# Side-chain chemistry at a minibinder interface with a DUF3168 domain-containing protein

The site considered here, on a DUF3168 domain-containing protein, mixes aromatic and aliphatic side chains with amides, charges and loop backbone. A binder must shield the nonpolar surface from water while compensating any polar group it buries.

Target sequence: MWVTAEPLLYYKVINNLVQNPITDRLVGGRVFDCVQKDVAYPYIVVGESNVTESERSPGMRETIGITFHVYSQYENGAEARELLKYLNYACRQHLEFRDYEIDWIKKDNSQVFTDIDQFTKHGVLRLLYRVRHKTLQEGV

Starting minibinder, 67 residues: SPRAEKVIDEVEEILERVPEYLKKGFRTVVFVFIKKISGKKLYFVFYFNEEGKLVKVRLINSLKELQ

Folding the sequences together gives this model.
Amino acid sequence: MWVTAEPLLYYKVINNLVQNPITDRLVGGRVFDCVQKDVAYPYIVVGESNVTESERSPGMRETIGITFHVYSQYENGAEARELLKYLNYACRQHLEFRDYEIDWIKKDNSQVFTDIDQFTKHGVLRLLYRVRHKTLQEGV
Amino acid sequence: SPRAEKVIDEVEEILERVPEYLKKGFRTVVFVFIKKISGKKLYFVFYFNEEGKLVKVRLINSLKELQ
Repeated sequence: MWVTAEPLLYYKVINNLVQNPITDRLVGGRVFDCVQKDVAYPYIVVGESNVTESERSPGMRETIGITFHVYSQYENGAEARELLKYLNYACRQHLEFRDYEIDWIKKDNSQVFTDIDQFTKHGVLRLLYRVRHKTLQEGV
Repeated sequence: SPRAEKVIDEVEEILERVPEYLKKGFRTVVFVFIKKISGKKLYFVFYFNEEGKLVKVRLINSLKELQ
């Protein structure tokens, strides 16, 4: 029976990020899974992930998209761009699973824009993870 | 809501114990991870459906968010 790897991947990506000491240096450990109120800048939100492609039989493959957000109030977009560059690297590392294999990871898009408040720089990075389910699925 | 708190280093350890948690009636399990550098606690909430499949994971700042 088909079971998406999305929750496990999401967990692993977040945990790797919060365990990385560079994250503490860059955002003071401010990593969340939803948009925050009354939080110091800069900070990172790991947004909801989705399965953009799912194969129910014999493929055993799916493409999972995870969207990352950064929020900065530096005078220009440089801090947000630096954070996106970091995330683009850091969110590809240390992704080993018992029941799944990562075939490839690629950047779908990234951008930085100024929020409607005219002061907050909002960076968006979307990564796509192509995940293959191993042939023996015991313990699913 | 029933929950179990444990320091766990690997997600596979969590999945191996799911049948035991289901026998105890849990559908939501909170795992406490330790941030390696600072020693701070990380609260991951694992949500399982009636079939015992993992369907969602959250990172929360405190147990009060489970209200």

All structures are predicted, and changes in binding are computed from them rather than measured. Each mutant is compared with its parent, the best design at that point. Target residues are identified as such; all others belong to the binder.

## 1. F33K+I34H

Grafting F33K+I34H onto the starting design improves its predicted grip on the target. On strand 2, F33 rests against target Y11. K33 keeps that contact, adds a hydrogen bond to the tyrosine and reaches target N15, while H34 retains the backbone hydrogen bond to target Q19. Lysine's hydrocarbon stem and polar tip plausibly suit this mixed surface, although neither substitution is tested alone. Both are carried forward.

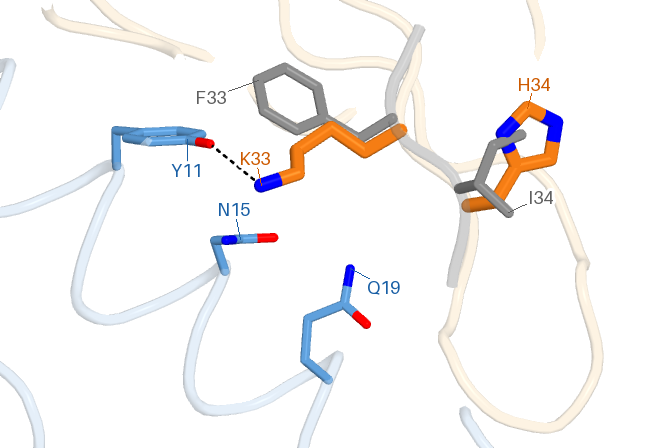
F33K+I34H beside target Y11, N15 and Q19, with old side chains gray, new ones orange and target residues blue. Throughout, dashed lines are the polar contacts of just the one model drawn; the text goes by what most predictions agree on, which may be fewer bonds.

## 2. V11A+F31I

With V11A+F31I, the modelled association deteriorates sharply. V11 on helix 1 and F31 on strand 2 both lie against target Y11 in the parent, whereas the mutant cannot be placed reliably. Smaller side chains may leave the tyrosine poorly covered. The parent is retained.

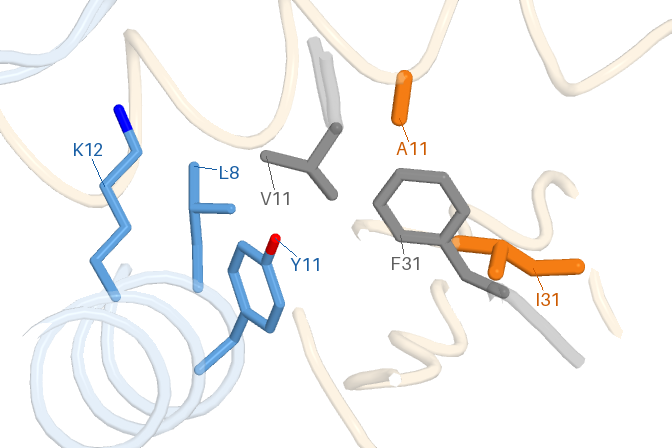
V11A+F31I laid onto the parent's pose, with target L8, Y11 and K12.

## 3. D9E+L15D+F44L+V55A

In the D9E+L15D+F44L+V55A mutant, predicted recognition is far poorer than in the parent. F44 on strand 3 contacts target Y11, I14 and N15, while L15 and V55 only graze the target and D9 has no steady partner. No dependable complex emerges for the mutant, which is discarded. Losing the ring is a plausible cause, but a new carboxylate near target L8 could also contribute.

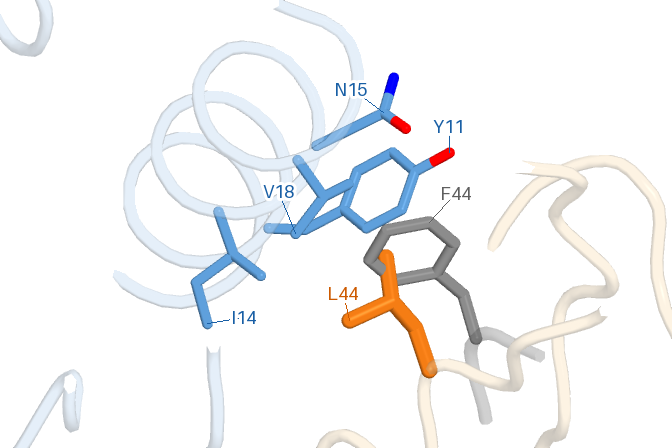
F44L with target Y11, I14, N15 and V18.

## 4. F44V+L59E

Put simply, F44V+L59E is expected to make the binder stick far less tightly. In the parent, F44 and strand 4 residue L59 meet at target I14, and the L59 backbone hydrogen-bonds to target D33. The mutant's placement is uncertain, but shrinking one hydrophobic side chain and charging the other probably spoils this nonpolar cluster. Neither is kept.

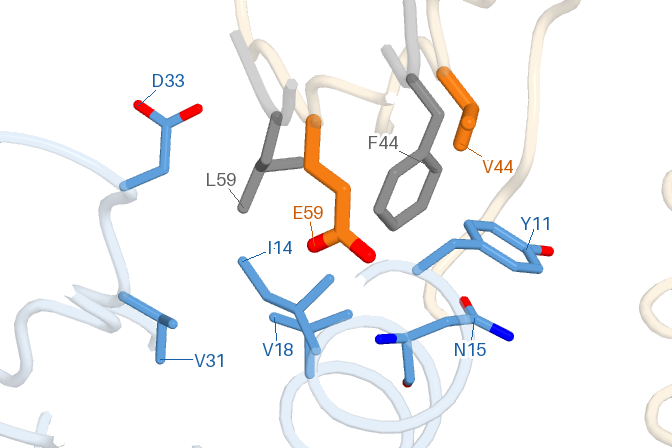
F44V+L59E laid onto the parent's pose, with target Y11, I14, N15, V18, V31 and D33.

## 5. I37V+R58K

For I37V+R58K, computed affinity goes down. Loop residue I37 lies against target P21, whereas valine merely brushes target D24. The salt bridge from R58 to target D33 dwindles to a glancing contact, suggesting that positive charge cannot replace arginine's reach and geometry. V7 gains contact with target K12, but the L59 backbone bond and the E16 salt bridge to target R98 disappear. The parent stands.

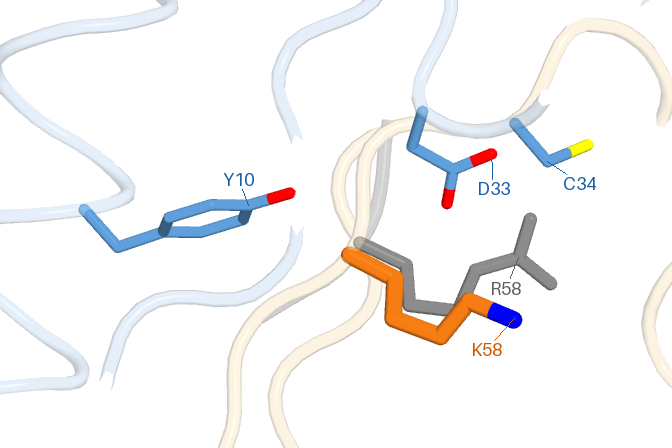
R58K with target Y10, D33 and C34.

## 6. D9R+E16G+F31M+I37L

Introducing D9R+E16G+F31M+I37L greatly loosens the predicted grip. The parent pairs E16 with target R98, F31 with target Y11 and I37 with target P21; the mutant has no trustworthy bound arrangement. Removing acidic groups and adding arginine may disfavor approach to target R98, though altered packing could matter equally. The mutant is dropped.

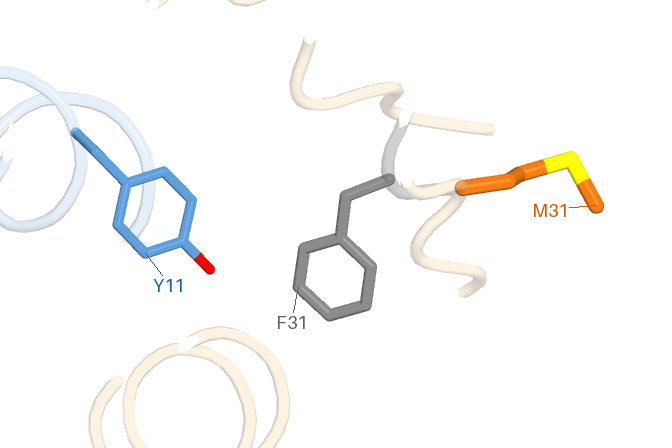
F31M laid onto the parent's pose, with target Y11.

## 7. K35L+K53F

With K35L+K53F, the modelled association improves. On strand 2, L35 exchanges a salt bridge to target D24 for packing against target V18 and D24. In a loop, F53 keeps lysine's contact with target V3 and adds target M1. I37 gains contact with target D24 and R25, including a backbone hydrogen bond to the aspartate, while backbone bonds to target Q19 and the L59 contact with target I14 are lost. Added nonpolar burial may outweigh these losses. This mutant becomes the parent.

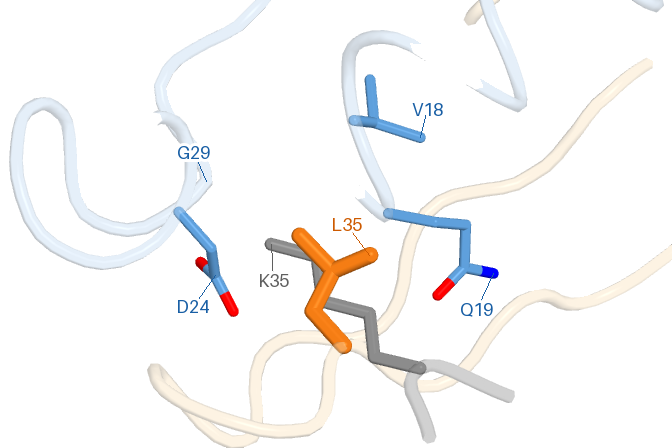
K35L with target V18, Q19, D24 and G29.

## 8. S38Q+R58L

Predicted recognition by S38Q+R58L is far poorer than by the parent. Loop residue S38 hydrogen-bonds to target D24 and sits against target G28, where glutamine may be too long. Leucine, meanwhile, cannot reproduce the R58 salt bridge to target D33. Without a reliable mutant complex, both explanations remain tentative. The parent is kept.

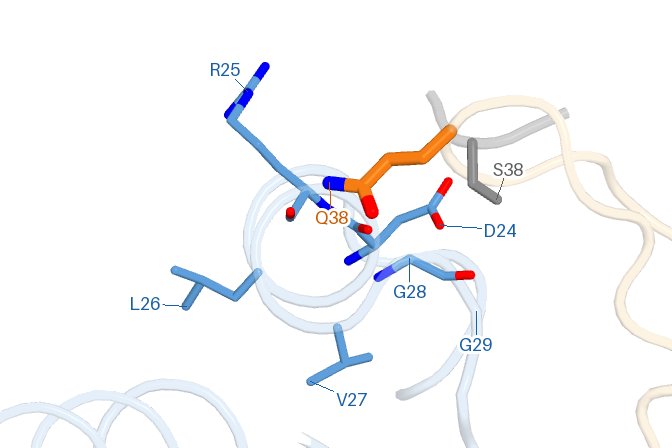
S38Q laid onto the parent's pose, with target residues D24 through G29.

## 9. K40R+N61Q

K40R+N61Q is expected to leave the binder sticking about as before. Arginine shifts the K40 hydrogen bond from the backbone of target G29 to that of target G28. Q61, like asparagine, bonds to the backbone of target V31 and touches target F32. Similar chemistry seems to serve similarly here, and the parent is unchanged.

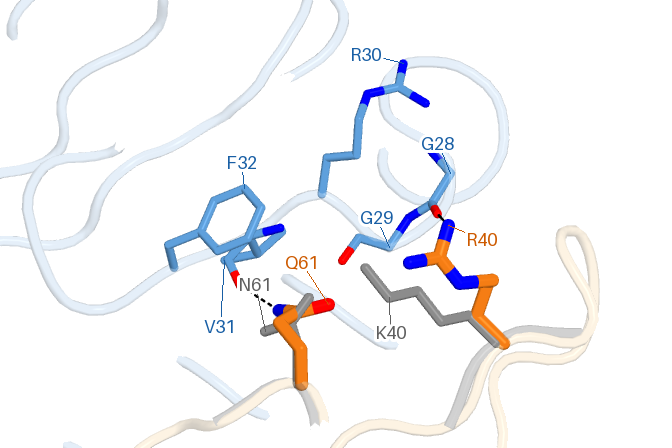
K40R+N61Q with target residues G28 through F32.

## 10. F46I+F53Y+V57A+L59A

Computed affinity falls with F46I+F53Y+V57A+L59A. I46 loses phenylalanine's contact with target Y11, and A57 keeps that tyrosine but gives up target P7 and Y10. A59 only skims the surface, without leucine's packing against target V31 and F32 or its backbone bond. Since Y53 preserves its contacts, thinner packing along strands 3 and 4 is the likelier cause. Nothing is carried forward.

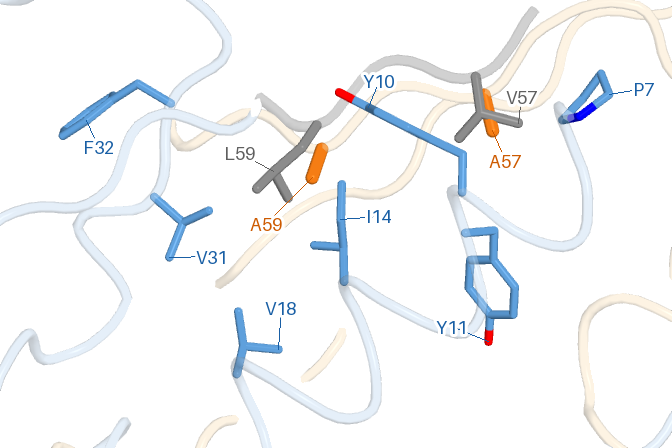
V57A+L59A with target P7, Y10, Y11, I14, V18, V31 and F32.

## 11. A4S+D9S+I14Q+L22E

Grafting A4S+D9S+I14Q+L22E onto the parent tightens its predicted grip. On helix 1, previously marginal or unengaged positions acquire hydrogen bonds: S9 to target R98 and Q14 to target N15. E10 takes over from E12 in bonding to target K12 and R98, and L15 leaves target L8. Positions 4 and 22 still lack steady contacts. The helix may settle into a better polar match, and the set enters the parent together.

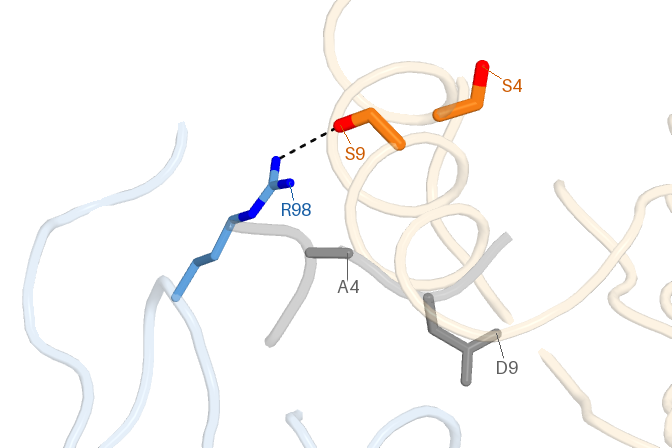
A4S+D9S with target R98, the old binder laid onto the new pose.

## 12. K40I+F44W

With K40I+F44W, the modelled association deteriorates severely. I40 still touches target G29 but loses lysine's hydrogen bond to target G28. W44 keeps phenylalanine's partners, yet K33 and L35 lose target V18, and K33 its bond to target Q19. The larger ring may displace strand 2, although its effect is not separated from that of K40I. The parent stands.

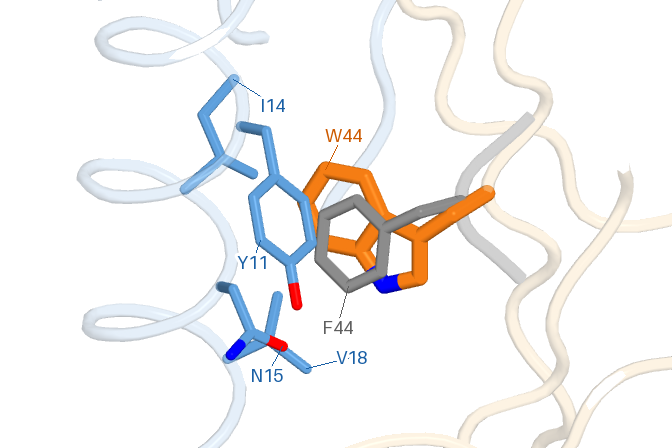
F44W with target Y11, I14, N15 and V18.

## 13. P19L+T28I+E50K

In the P19L+T28I+E50K mutant, predicted recognition is improved over the parent. None of these positions steadily touches the target before or after, and R58 loses some packing against target D33, so the contacts do not explain the gain. Leucine and isoleucine might favor the conformation of strands 1 and 2. The mutant becomes the parent.

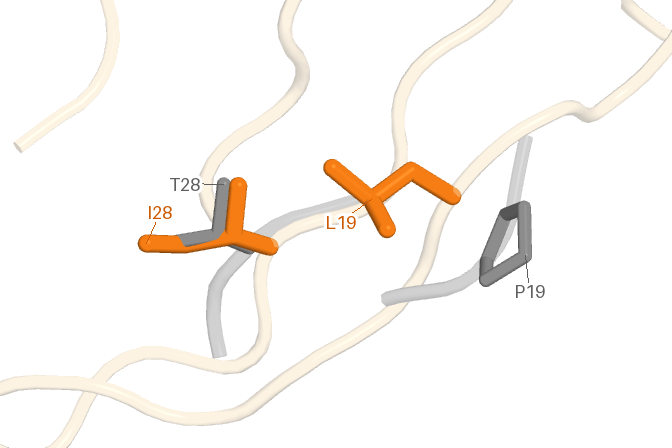
P19L+T28I, with no target residue close enough to draw.

## 14. E51T+L54A+N61A

E51T+L54A+N61A is expected to make the binder stick much less tightly. Among these loop residues, L54 covers target P7 and L8, N61 bonds to the backbone of target V31, and E51 grazes target M1. The mutant cannot be positioned with confidence and is set aside. The alanines are the likelier causes, as they remove both nonpolar bulk and a hydrogen-bonding amide.

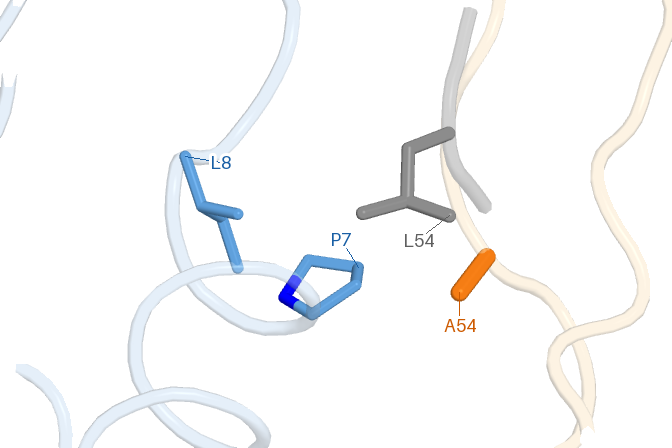
L54A laid onto the parent's pose, with target P7 and L8.

## 15. F46H+V55A

Computed affinity drops steeply with F46H+V55A. Local contacts change little: H46 still meets target Y11, and A55 still brushes target P7. Helix 1, however, loses polar bonds to target K12, R98 and D99, and K6 approaches the like-charged target R98. Histidine may be too polar beside the tyrosine, but V55A, also present in mutant 3, cannot be excluded. Neither is kept.

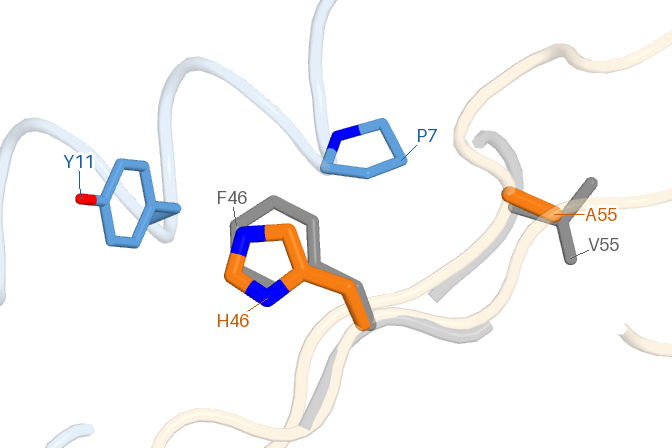
F46H+V55A with target P7 and Y11.

## 16. E51T+F53W

Adding E51T+F53W leaves the predicted grip essentially unchanged. T51 gives up a faint contact with target M1, W53 adds target W2 to phenylalanine's partners, and K33 gains target N15. This edge of the site apparently accommodates a larger ring without clear benefit, so the parent is retained.

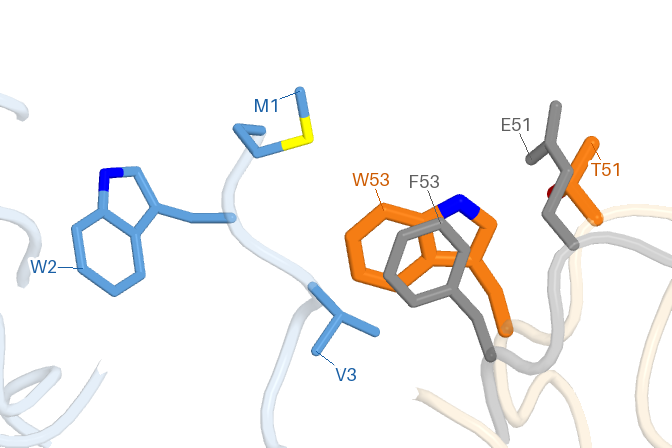
E51T+F53W with target M1, W2 and V3.

## What the target asks of a binder

The best design is mutant 13, which accumulates A4S+D9S+I14Q+P19L+L22E+T28I+F33K+I34H+K35L+E50K+K53F. It is predicted, with a confidently modelled interface, to bind far better than the starting design.

Final sequence: SPRSEKVISEVEEQLERVLEYEKKGFRIVVFVKHLKISGKKLYFVFYFNKEGFLVKVRLINSLKELQ

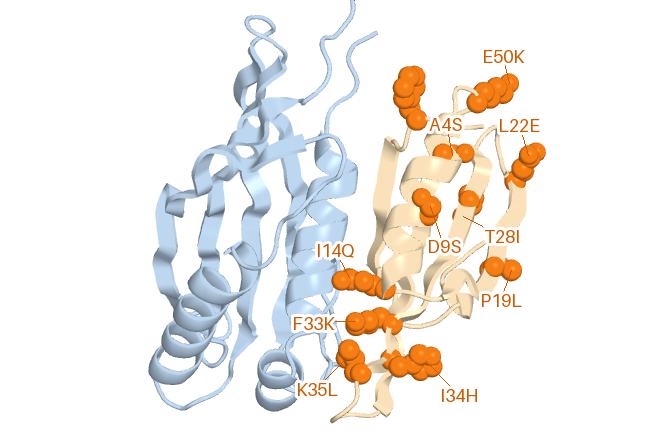
The final complex, with the target pale blue, the binder pale orange and side chains that differ from the start as orange spheres.

Because substitutions come in groups, preferences at single positions remain inferences. The predictions favor a hydrophobic center over target P7, L8, Y11 and I14, built from phenylalanines at 44 and 46 and aliphatic V11, L54, V57 and L59. L35 extends this surface to target V18, and an aromatic residue at 53 covers the target's N-terminus.

Around that center they favor well-matched polar groups: R58 for target D33, a small S38 for target D24, K33 for target Q19, and hydrogen-bond donors at 40 and 61 for the target's loop backbone. On helix 1, S9, E10 and Q14 meet target R98, K12 and N15, respectively. The changes they disfavor are shrinking the central side chains or making them polar, enlarging positions 38 or 44, replacing R58, and stripping the donors from the rim.